# Designing an antibody against the Arabidopsis protein At4g08455

The target is At4g08455, a BTB/POZ domain-containing protein from Arabidopsis thaliana. Its site is mostly helical and mixes hydrophobic side chains with many acidic ones.

Target sequence: MRCISCREEYLPRNAGTCKECYVEAGETEEELKREIDDLKAKVAFLRLSSSLDHGTSSTSRSFTDVVLIASEDNAGSPPIPAHKSVLVSRSPVFKAMLENEMEESLSGTIKISDVSYDALRTFVYYLYTAEACLDEQMACDLLVMSEKYQVKHLKSYCERFLVTKLSPDNSLMTYAFAHQHNAKHVLDAALSQIVENMDKLTKREEYMELVEKDPRLIVEIYEAYLSKQVNTAAGGTSTSKTS

Starting antibody Fv: VH: EVQLVESGAEVKKPGSSVKVSCKASWETFSWYTISWVRQAPGQGLEWMGRIIPIWGTARYAQKFQGRVTITADESTSTAYMELSSLRSEDTAVYYCARSPISYWAHGFDYWGQGTTVTVSS VL: QSALTQPASVSGSLGQSVTISCTGTSSDVGGHNYVSWYQQHPGKAPNLMIYDVSKRSGVSNRFSGSKSGNTASLTISGLQAEDEADYYCSSYTDSSKWVFGGGTKLTVL

Every structure and outcome here is computed, and none comes from measurement. The prefixes H: and L: mark the antibody's heavy and light chains, while target residues have no prefix. Numbering is sequential along each chain. The parent sequence is the best design so far.

## Round 1: H:W31Y, H:T57M, H:Y103N and L:S95N

Q: Is this variant worth pursuing for binding?

A: No, it is predicted to bind worse, and the parent sequence stays. In the parent, H:Trp31 lies against Phe177 and Gln180, H:Thr57 hydrogen-bonds to Glu209, H:Tyr103 meets Glu136 and Lys165, and L:Ser95 grazes Glu205. The variant cannot be placed reliably on the target, so the cause of the loss is unclear.

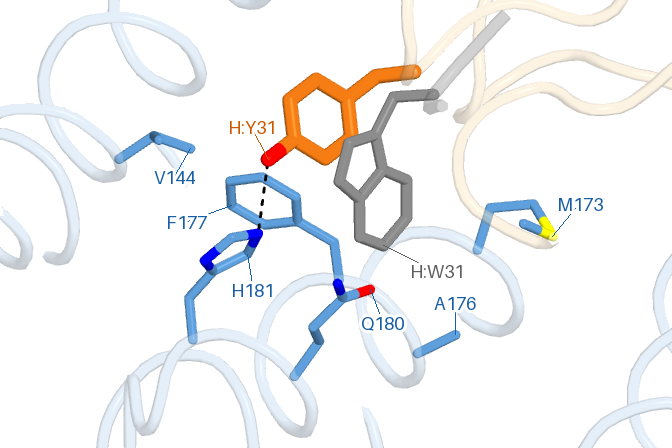
H:W31Y is shown with the old side chain gray, the new one orange, and target residues including Phe177 and Gln180 blue. The close-ups each come from a single predicted structure, whose polar contacts are dashed; the description keeps to bonds found in a majority of the models.

## Round 2: H:W55Y, H:T57H, H:A105N and L:Y92E

Q: Do these changes raise binding?

A: They don't; they lower predicted binding and are dropped. In the parent, H:Trp55 covers a patch around Met173 and Leu210, H:Ala105 touches Asp169, and H:Thr57 and L:Tyr92 hydrogen-bond to Glu209 and Glu206, respectively. A glutamate at L:92 might repel Glu206, but no dependable model shows this, and the other changes could matter as much.

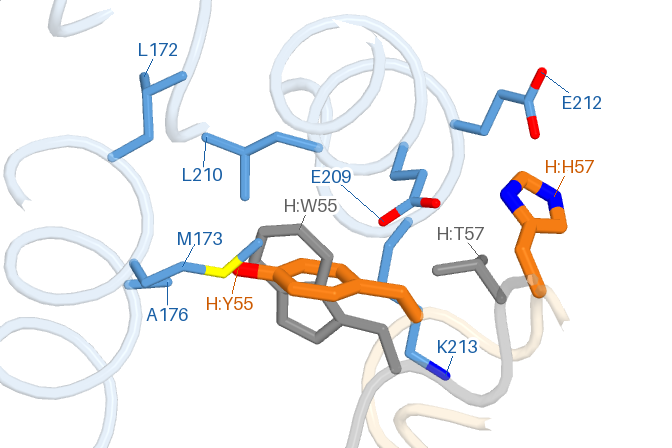
H:W55Y and H:T57H appear with target Met173, Glu209 and Lys213.

## Round 3: H:T28N, H:W55M, H:Y103H and L:H32Y

Q: Does this set do anything to binding at all?

A: Yes, it weakens modelled binding, so the parent stands. H:Thr28 and L:His32 only skim the target beforehand, whereas H:Trp55 and H:Tyr103 rest against it. Replacing those large rings may cost packing, though the variant's position is too uncertain to tell.

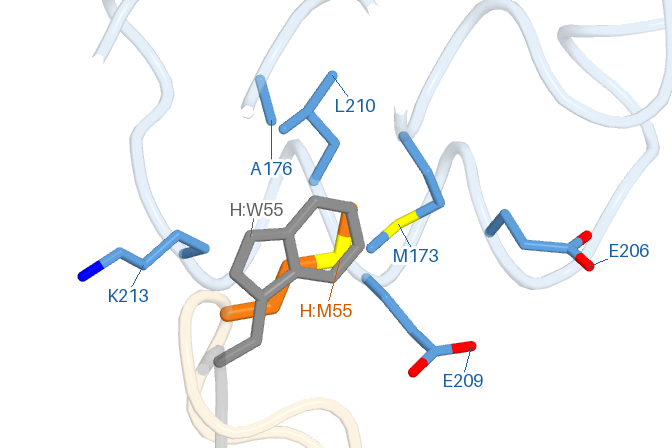
H:W55M is shown with target Met173, Ala176 and Leu210.

## Round 4: H:W26G, H:E27G, H:W55F and H:S102F

Q: Is this combination worth pursuing?

A: Yes, it is predicted to bind far better and becomes the parent sequence. In CDR-H3, H:Phe102 keeps the serine's backbone hydrogen bond to Asn170 and adds packing against Cys140, Leu162, Thr174 and Phe177, a largely nonpolar surface suited to an aromatic ring. In CDR-H2, H:Phe55 touches the same residues as the bulkier tryptophan.

In CDR-H1, H:Gly26 makes a backbone hydrogen bond to Glu72, where tryptophan had no lasting contact, and H:Gly27 removes a negative charge near Asp114. Better packing and less repulsion plausibly both help, but no change is tested alone.

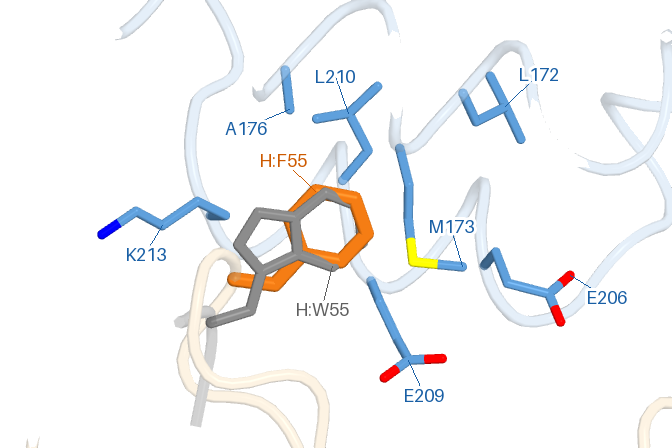
H:W55F appears with target Met173, Ala176, Leu210 and Lys213.

## Round 5: H:G27E, H:F55W, H:F102S and L:S96A

Q: Would you expect these changes to raise binding?

A: They don't; computed binding falls sharply, and they are discarded. The heavy-chain changes restore starting residues, removing the H:Phe102 ring and returning the acid that lay near Asp114. Alanine also lacks the hydroxyl that L:Ser96 can offer to the Glu205 backbone. Any of these could hurt, and the new contacts cannot be modelled reliably.

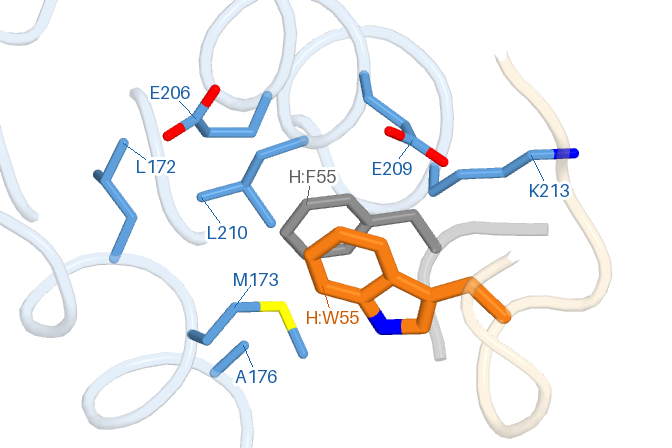
H:F55W is shown with target Leu172, Met173 and Leu210.

## Round 6: H:G27E, H:R50D and H:F55W

Q: Does this trio affect binding at all?

A: Yes, it greatly weakens predicted binding and is set aside. The parent's H:Arg50 forms a salt bridge with Glu209, which aspartate would probably repel. No trustworthy structure emerges, however, and H:G27E and H:F55W also feature in the previous loss. Keeping H:Phe102 is not enough to offset this combination.

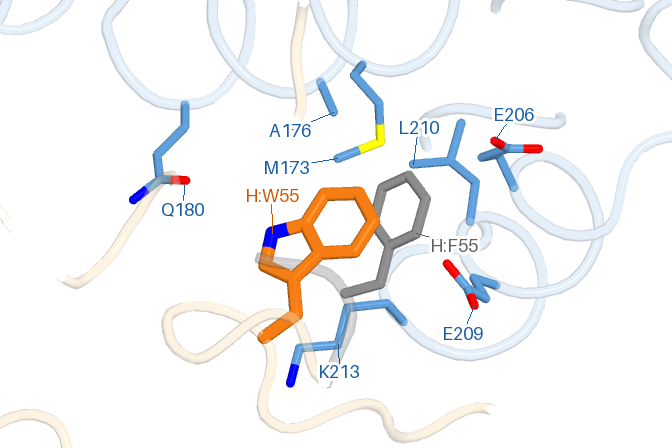
H:F55W appears with target Met173, Gln180 and Glu209.

## Round 7: H:A105M

Q: Is the H:A105M variant worth pursuing?

A: Yes, it is expected to bind far better and becomes the parent sequence. In the previous parent, this CDR-H3 alanine has no consistent contact, whereas methionine reaches Asp169. Its long, flexible side chain probably fills space left empty. Elsewhere, hydrogen bonds form from L:His32 to Asp169 and from H:Ser30 to His181, while L:Ser96 loses its bond to Glu205.

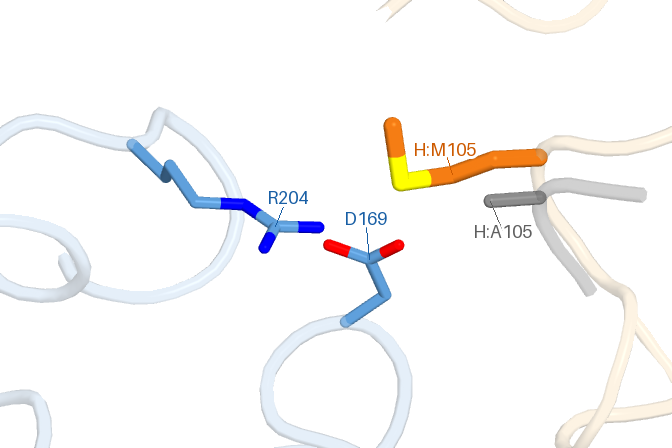
H:A105M is shown with target Asp169 and Arg204.

## Round 8: H:W31M

Q: Does H:W31M raise binding?

A: It doesn't; predicted binding is about level, and the parent stays. This CDR-H1 tryptophan lies against Cys140 and Phe177. Methionine keeps Cys140 and trades Phe177 for Gln137, which suggests that the large ring is dispensable.

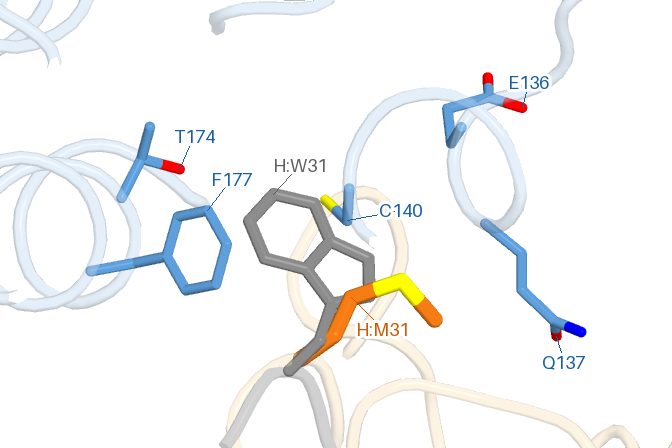
H:W31M appears with target Gln137, Cys140 and Phe177.

## Round 9: H:W31E

Q: Does H:W31E do anything to binding?

A: Not really; it is modelled as neutral and is not kept. Glutamate loses the Phe177 contact, retains Cys140 and hydrogen-bonds to the backbone of Asp141. It also approaches that residue's negative charge, so gains and penalties may cancel.

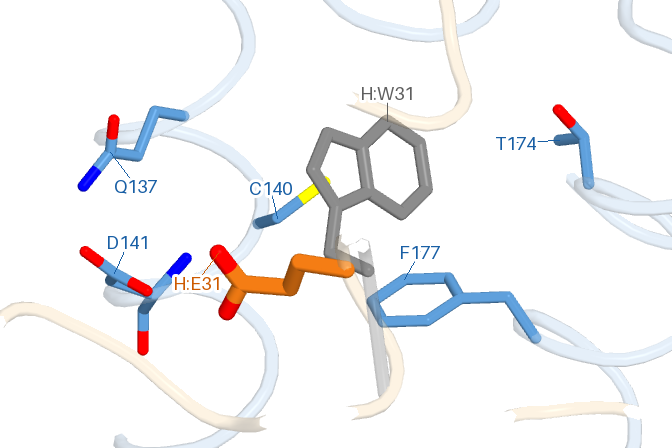
H:W31E is shown with target Cys140, Asp141 and Phe177.

## Round 10: H:T33I

Q: Is H:T33I worth pursuing?

A: Not for binding, which is essentially unchanged in the prediction, so threonine stays. Both side chains rest on Met173. Isoleucine is more hydrophobic but finds no new partner, and L:His32 loses its hold on Asp169.

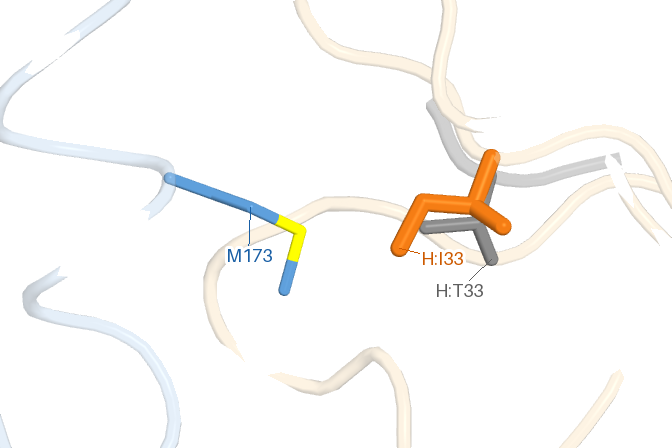
H:T33I appears with target Met173.

## Round 11: H:W31S

Q: Can you say whether H:W31S raises binding?

A: It does, slightly, in the prediction, and it joins the parent sequence. Serine preserves the tryptophan's contacts with Cys140 and Phe177 and adds a hydrogen bond to Gln137, while H:Ile101 settles against Phe177. A small polar residue may suit this spot because it can hydrogen-bond without glutamate's charge.

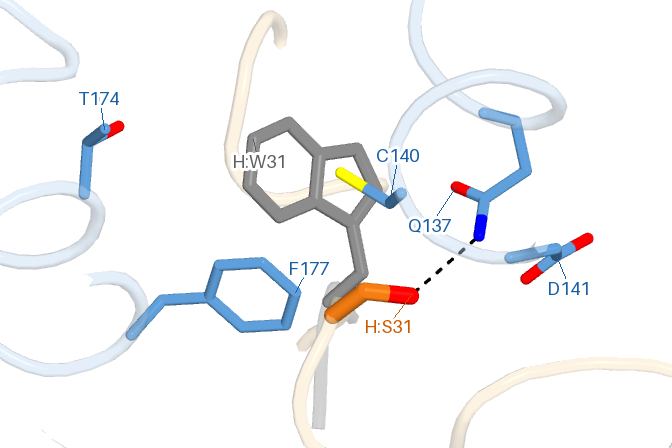
H:W31S is shown with target Gln137, Cys140 and Phe177.

## Round 12: H:R50K

Q: Does H:R50K make any difference to binding?

A: Not really; computed binding is about the same, and arginine remains. Arginine forms salt bridges with Glu206 and Glu209, while lysine keeps only the latter. A positive charge near Glu209 may be sufficient.

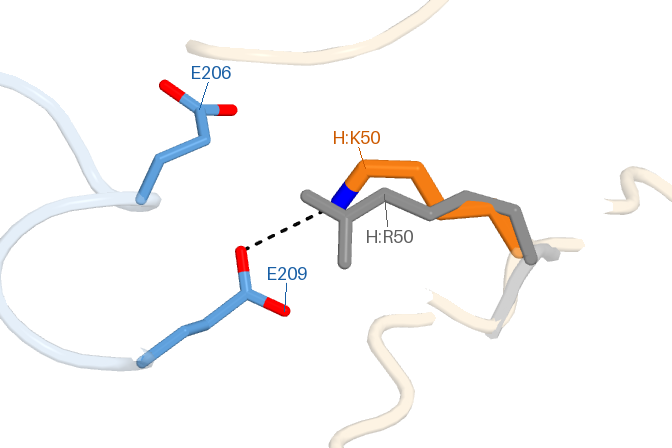
H:R50K appears with target Glu206 and Glu209.

## Round 13: H:P100D

Q: Is the H:P100D variant worth taking further?

A: Not for predicted binding, which hardly moves, so the parent is retained. Proline brushes Gln137, and aspartate only brushes Glu136, probably too lightly to matter. Elsewhere, H:Gly26 gains a hydrogen bond as H:Ser31 and L:His32 lose theirs.

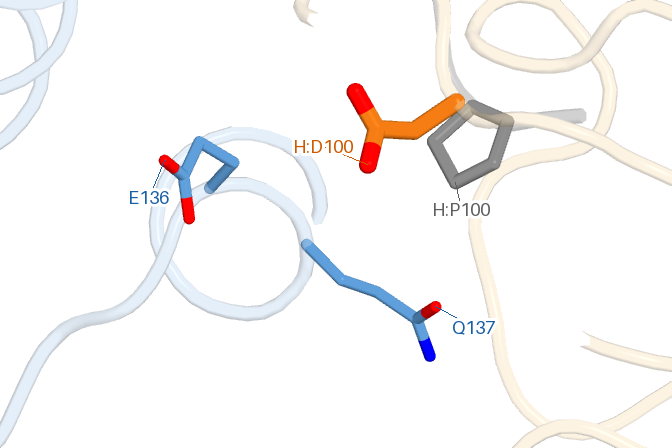
H:P100D is shown with target Glu136 and Gln137.

## Round 14: H:T28G

Q: Does H:T28G raise binding?

A: It doesn't; modelled binding is flat, and threonine is kept. Glycine gives up the threonine's hydrogen bonds to Asp141 and makes only glancing contacts. New backbone bonds from H:Gly26 to Glu72 and Ser116 may compensate.

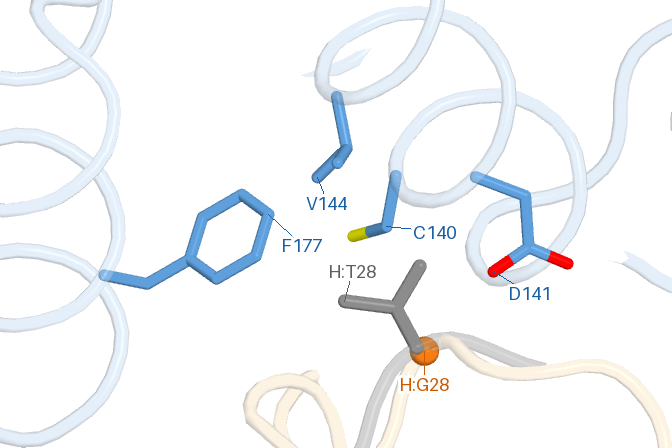
H:T28G appears with target Cys140 and Asp141.

## The best design

The round 11 design is the best overall, with predicted binding far above the start and a confidently modelled interface. It carries H:W26G, H:E27G, H:W31S, H:W55F, H:S102F and H:A105M.

Final sequence: VH: EVQLVESGAEVKKPGSSVKVSCKASGGTFSSYTISWVRQAPGQGLEWMGRIIPIFGTARYAQKFQGRVTITADESTSTAYMELSSLRSEDTAVYYCARSPIFYWMHGFDYWGQGTTVTVSS VL: QSALTQPASVSGSLGQSVTISCTGTSSDVGGHNYVSWYQQHPGKAPNLMIYDVSKRSGVSNRFSGSKSGNTASLTISGLQAEDEADYYCSSYTDSSKWVFGGGTKLTVL

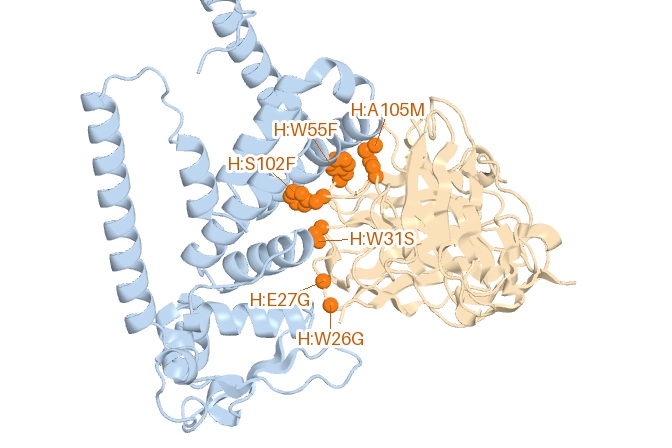
The whole complex shows the target in pale blue and the binder in pale orange, with side chains that differ from the start as orange spheres.

## What this target wants

The predictions favor hydrophobic side chains on the helical surface: H:Phe55 against Met173, Ala176 and Leu210, and H:Phe102 against Cys140, Leu162 and Thr174. These rings share their evidence with the glycines at H:26 and H:27. The clearest single gain comes from methionine at H:105, which reaches Asp169 and Arg204 in the final model.

Around this core, the models favor positive or neutral polar partners for the target's acids. Arginine or lysine at H:50 pairs with Glu209, H:Arg59 pairs with Glu205 and Glu212, and H:Thr57 and L:Tyr92 supply hydrogen bonds. Serine has a slight edge at H:31, while H:28, H:33 and H:100 tolerate the replacements tried.

The predictions argue against combinations that put acids at H:27, H:50 or L:92, or that give up the phenylalanines. The caution about charge depends on position, since acids at H:31 and H:100 leave predicted binding about the same.